The target was a sigma factor from Methylophaga, possibly a single domain of it.

Target sequence: MAVQSLESLYTEHQDWLQGWIRSRLNHVEHAQDLTQETFIKILMKGREHELSSPRAYLSSIARGLLVDFFVVAQ

Starting nanobody, numbered sequentially along the chain: QVQLVESGGGLVQAGGSLRLSCAASGFSISTYIMAWYRQAPGKEREWVAAIRASGSTAKYADSVKGRFTISRDNAKNTVYLQMNSLKPEDTAVYYCYVLSRYGYWGQGTQVTVSA

This is the structural model for those sequences.
């Protein structure tokens, strides 16, 4: 029922997403950076109100960023 | 208490440049994503640019890529939008936005690009 706003998406899921990323990186500062980059990608798309599965969507974006992060770390 | 104040708008001829500033008060921008949006008359507000707290990643709408640059100066608690090669279609009210729990918008600054 409720329309998903960017602010509500951030408020409800930001801590969860950071923890999800940190469990894969084990580095607080990089996890914070990638969390922010995830939300910037949502700003770019402007489709947050259309999300039926917010955490699946967020983790999907974050997974791509993690792949890019590990490639650069080589 | 929280306030974002845009400045630097004005009238400029096509091909010209403007630099917008967004001064924040009542909070520190240092840990927040900051963004610029714009709204032309009769159109919906559209995203223009965003920058990560660290300043290392900036993203742009396709329509402004290569012409606009977002930057931040956390020490001055200010975000900037350098707008080059301006076109009449860039005419709009430009708004500063902080992504936070409540989200805050500035009052807007008018940019008008004449042919």

Every structure and outcome here was computed, and none was measured in a laboratory.

The first variant, T31N+A53G, changed a CDR1 and a CDR2 residue whose backbones both hydrogen-bonded to target Q36. Introduced into this binder, the pair was predicted to be neutral for binding, and the starting design remained the template. Both bonds survived, presumably because they did not need the side chains, and binder S54 gained one to target D33.

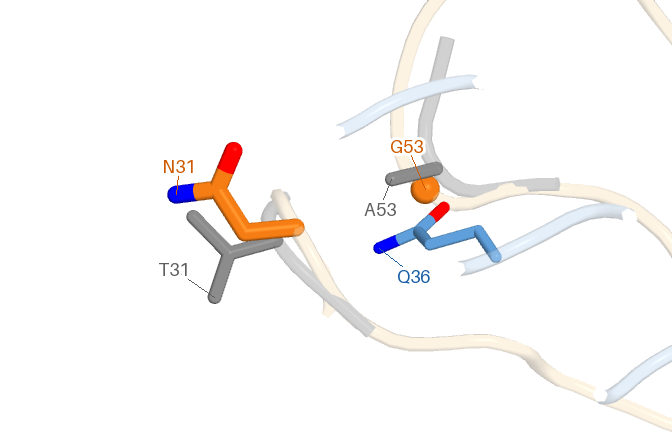
T31N+A53G beside target Q36, with old side chains in gray, new ones in orange and target residues in blue. In every panel, a dashed line is a polar contact in that particular model; the discussion ignores those that don't recur across predictions.

In T57S+G103D, CDR2's T57 had grazed target E37, and CDR3's G103 had grazed target E7. The variant was predicted to be strongly affinity-enhancing and became the template. S57 hydrogen-bonded to E37, while D103 formed a salt bridge with target R47 despite lying near the like-charged E7. Binder Y37 and Y97 also packed against R47, with Y37 adding a hydrogen bond. Recruiting this arginine plausibly drove the gain, although neither mutation was tested alone.

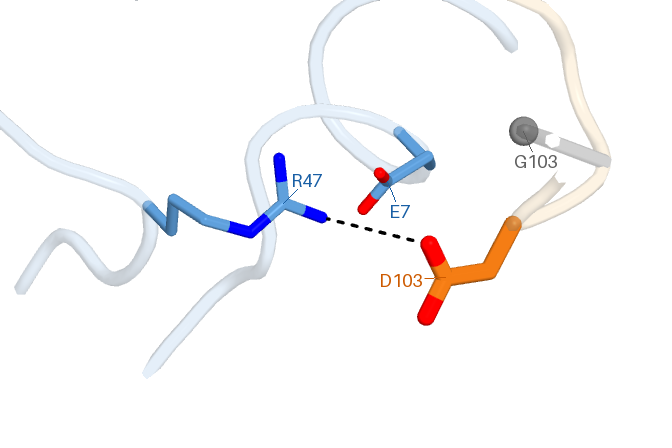
G103D with target E7 and R47.

S54H+D103K replaced a CDR2 serine that brushed target D33 and the aspartate paired with target R47. The model made this a much looser binder than the template. K103 packed against target E7, but the salt bridge disappeared, as did the contacts of binder Y37 and Y97 with R47. H54 made only glancing contacts. Charge reversal probably cost the whole cluster around R47.

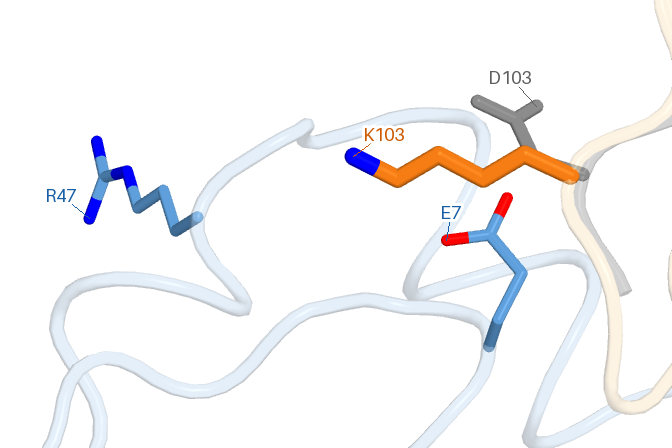
D103K with target E7 and R47.

R52Y+S54T changed the same serine along with CDR2's R52, which lay against target D33, Q36, E37 and I40, hydrogen-bonding to the D33 backbone and forming a salt bridge with E37. The pair was a large predicted setback for binding. No reliable pose emerged, but tyrosine could not have supplied the positive charge that suited this acidic patch.

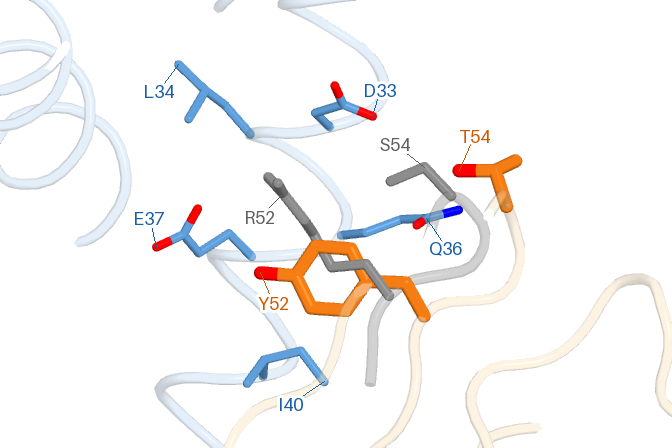
R52Y+S54T with target D33, Q36, E37 and I40.

S57H+Y97N replaced the serine bonded to target E37 and a CDR3 tyrosine that packed against target L6 and R47 and hydrogen-bonded to E7. The variant was computed to be strongly affinity-lowering, and its placement was uncertain. Asparagine may have been too short to do the tyrosine's work, though the bulkier H57 could also have interfered.

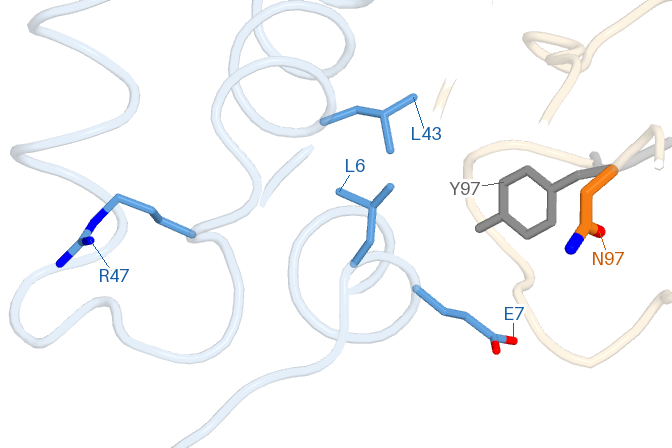
Y97N with target L6, E7, L43 and R47.

Y97D+D103F changed both CDR3 residues that contacted target R47. It was expected to bind far more loosely than the template, and the model could not place it with confidence. Moving the negative charge to position 97 and the ring to 103 apparently did not substitute for the original arrangement.

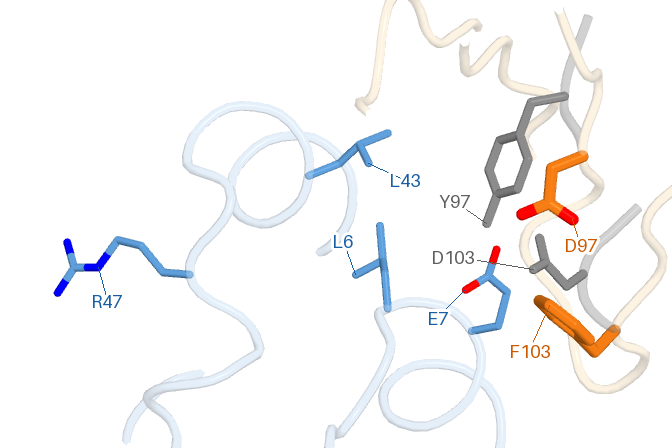
Y97D+D103F with target L6, E7, L43 and R47.

In A35V+L99G, CDR1's A35 had only skimmed target L43, whereas CDR3's L99 had packed against target L6 and Y10. These mutations were a major setback for predicted binding and left no dependable pose. Glycine removed a hydrophobic side chain and may have loosened the loop, while valine may have crowded its neighbors.

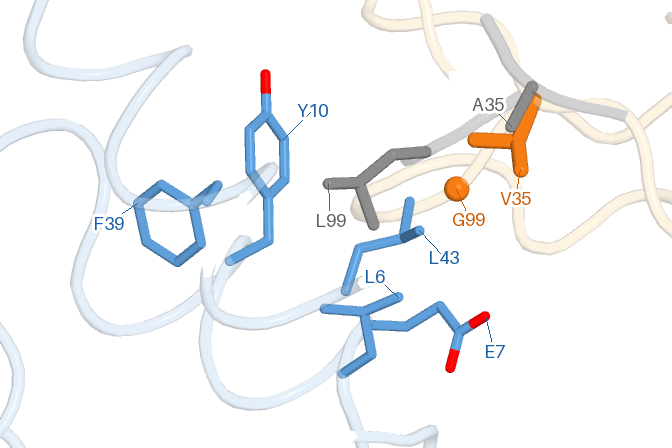
A35V+L99G laid onto the template's pose, with target L6, Y10, F39 and L43.

Y32R+S56Y involved a CDR1 tyrosine at the fringe of target Q36 and a CDR2 serine with no consistent target contact. The prediction classed it as affinity-lowering, though less severely than the preceding variant. R32 still grazed Q36, Y56 found no steady partner, and binder S54 gained a hydrogen bond to target D33. These contacts did not explain the decline.

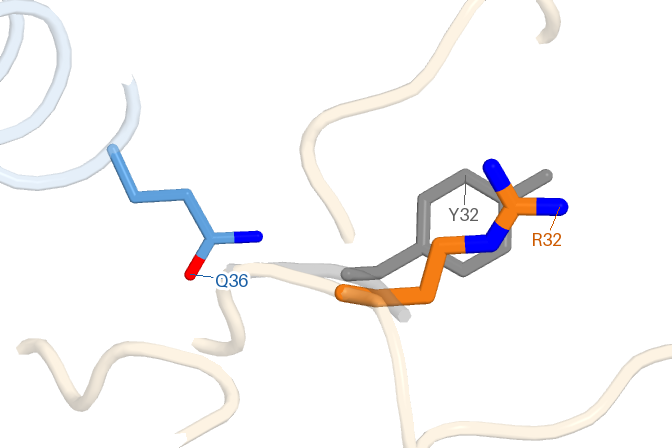
Y32R beside target Q36.

R52K+Y97F altered the arginine paired with target E37 and the tyrosine hydrogen-bonded to target E7. The result was modelled as a much looser binder, with no trustworthy pose. Lysine kept the charge and phenylalanine kept the ring, so the loss suggested that the guanidinium group, the hydroxyl or both mattered.

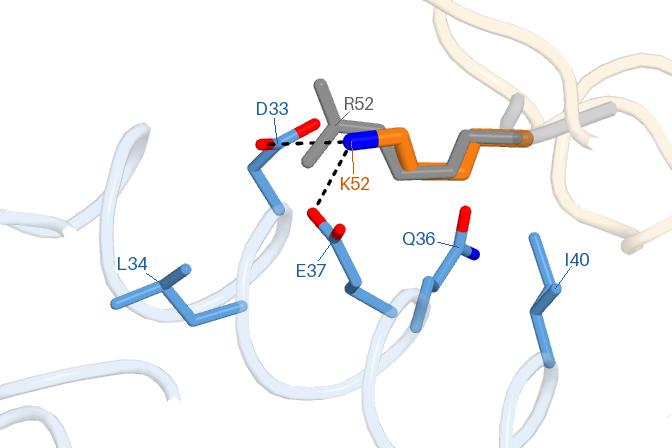
R52K with target D33, Q36, E37 and I40.

A50P+S57A changed two CDR2 residues, an alanine resting on target I40 and the serine bonded to target E37. Together they were a predicted improvement for binding, and this variant became the template. P50 reached target L43 as well as I40, binder Y37 also packed against L43, and binder W47 hydrogen-bonded to the backbone of target M44. Binder S54 bonded to target D33, while binder K59 lost its packing on I40. Proline may have filled the hydrophobic patch better. A57 merely grazed E37, so the serine's hydrogen bond appeared dispensable.

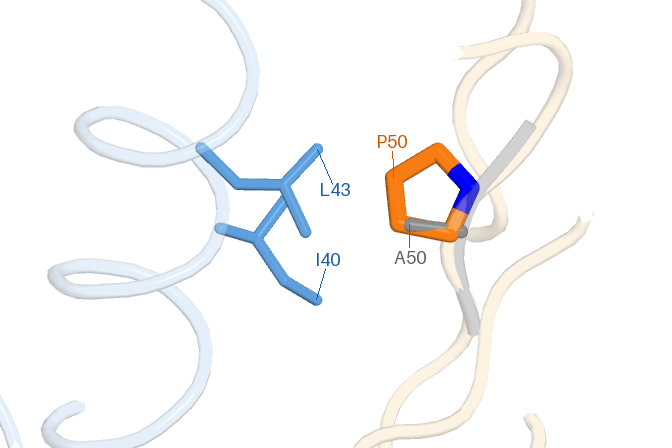
A50P with target I40 and L43.

Y97L+S100Y replaced the tyrosine spanning target L6, E7 and R47 and a CDR3 serine lightly touching target E7, Y10 and T11. The variant was predicted to be sharply affinity-lowering, and no convincing complex formed in the model. Leucine lacked both ring and hydroxyl, and a tyrosine at 100 may have been too large.

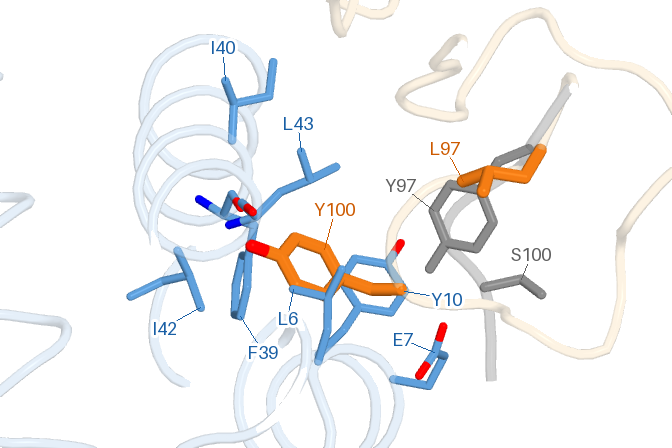
Y97L+S100Y laid onto the template's pose, with target L6, E7, Y10 and L43.

In CDR3, L99F+R101K changed the leucine packed against target L6, E7 and Y10 and the arginine resting on target T11. Relative to the template, this was expected to be a far looser binder. Its pose was unresolved, leaving open whether phenylalanine overfilled the leucine's site or lysine was a poor replacement for arginine.

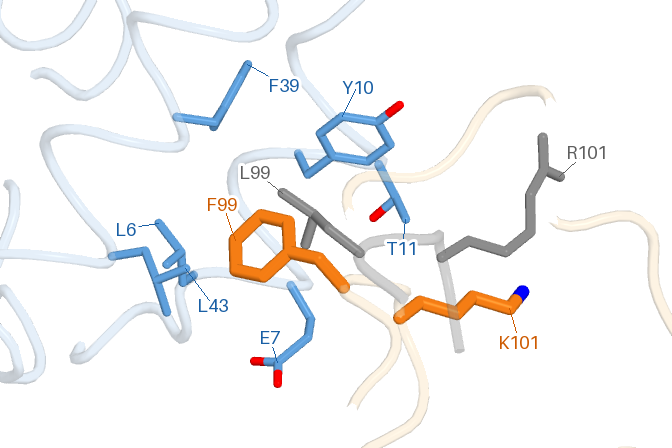
L99F+R101K with target L6, E7, Y10 and T11.

Y32L+R101N again replaced the arginine on target T11, this time with the tyrosine bordering target Q36. The pair was computed to be a neutral change for binding, and the template was kept. L32 grazed target Y10 and Q36, and N101 only brushed T11. The arginine's packing thus seemed expendable, which made L99F the likelier cause of the previous loss.

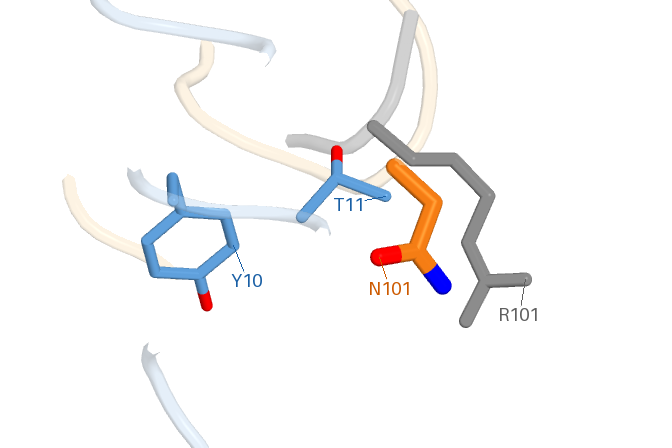
R101N with target Y10 and T11.

P50A+Y102I removed the proline lying on target I40 and L43 and a CDR3 tyrosine in light contact with target E7. It was modelled as strongly affinity-lowering, without a credible pose. Earlier templates had accommodated A50, so the reversion alone seemed an insufficient explanation. Y102 may have supported the loop's shape.

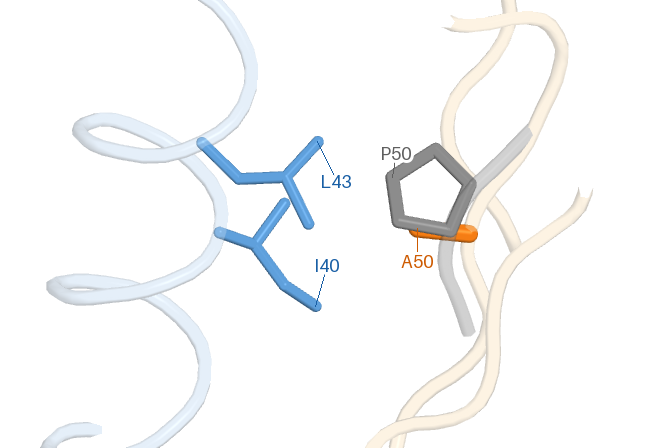
P50A laid onto the template's pose, with target I40 and L43.

A53M+Y97F changed the alanine whose backbone bonded to target Q36 and the tyrosine whose hydroxyl could reach target E7. The prediction was a much looser binder that could not be reliably positioned. This second loss involving Y97F pointed toward the hydroxyl, although methionine might also have crowded the Q36 contact.

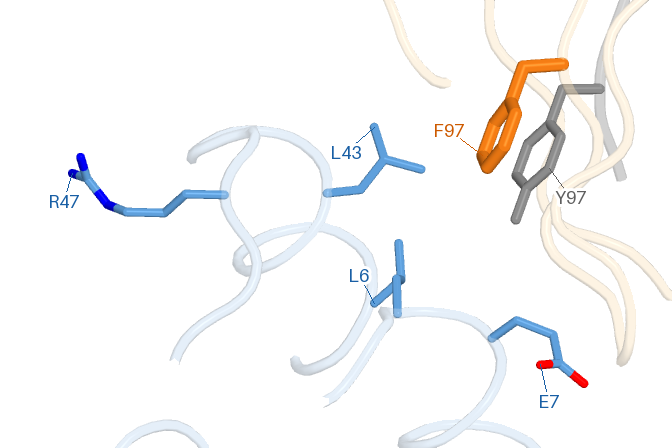
Y97F with target L6, E7, L43 and R47.

I33Q+L99F replaced CDR1's isoleucine, packed against target Q36 and I40, and the leucine on target L6, E7 and Y10. The pair was a large setback for predicted binding, with the pose again uncertain. Glutamine brought a polar group to a hydrophobic contact, and phenylalanine may again have been too bulky.

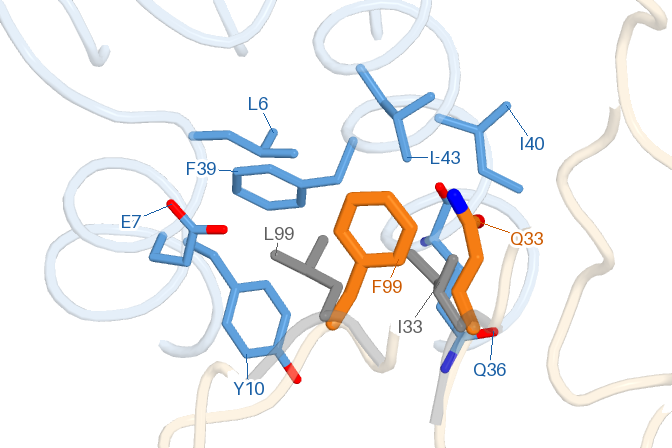
I33Q+L99F laid onto the template's pose, with target L6, Y10, Q36 and I40.

The best design carried A50P+T57A+G103D relative to the start. It had a confidently modelled interface and was predicted to bind far better than the starting nanobody.

Final sequence: QVQLVESGGGLVQAGGSLRLSCAASGFSISTYIMAWYRQAPGKEREWVAPIRASGSAAKYADSVKGRFTISRDNAKNTVYLQMNSLKPEDTAVYYCYVLSRYDYWGQGTQVTVSA

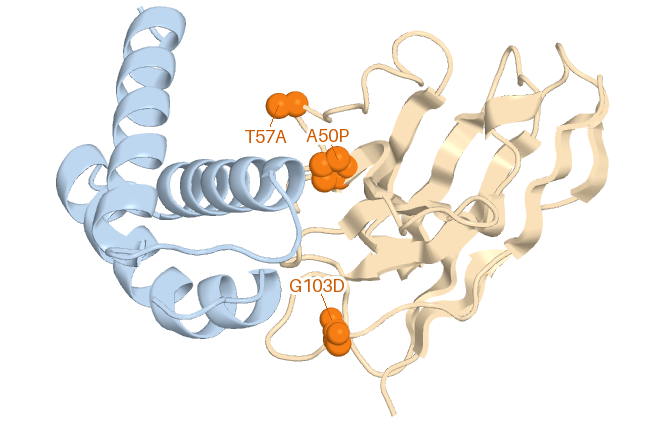
The final complex, with the target in pale blue, the binder in pale orange and side chains that differ from the start as orange spheres.

The predictions favored a binder that covered the target's hydrophobic helical surface and matched the charges on either side. On one side, binder R52 paired with target E37 and bonded to the D33 backbone, supported by binder K59 and S54. On the other, an acidic residue at binder 103 paired with target R47, against which binder Y37, Y97 and W105 packed. Between them, nonpolar binder residues I33, P50 and W47 covered target I40, L43 and M44. The model also favored tyrosine at binder 97, whose hydroxyl could reach target E7, and leucine at 99 against target L6 and Y10.

Binder positions 31 and 53 held target Q36 through their backbones and tolerated modest changes, 57 accepted small side chains, and 101 did not need arginine. The predictions argued against replacing R52, Y97 or L99, even conservatively, and against losing the negative charge at 103. Because every mutation came with a partner, these preferences for individual positions remained inferences.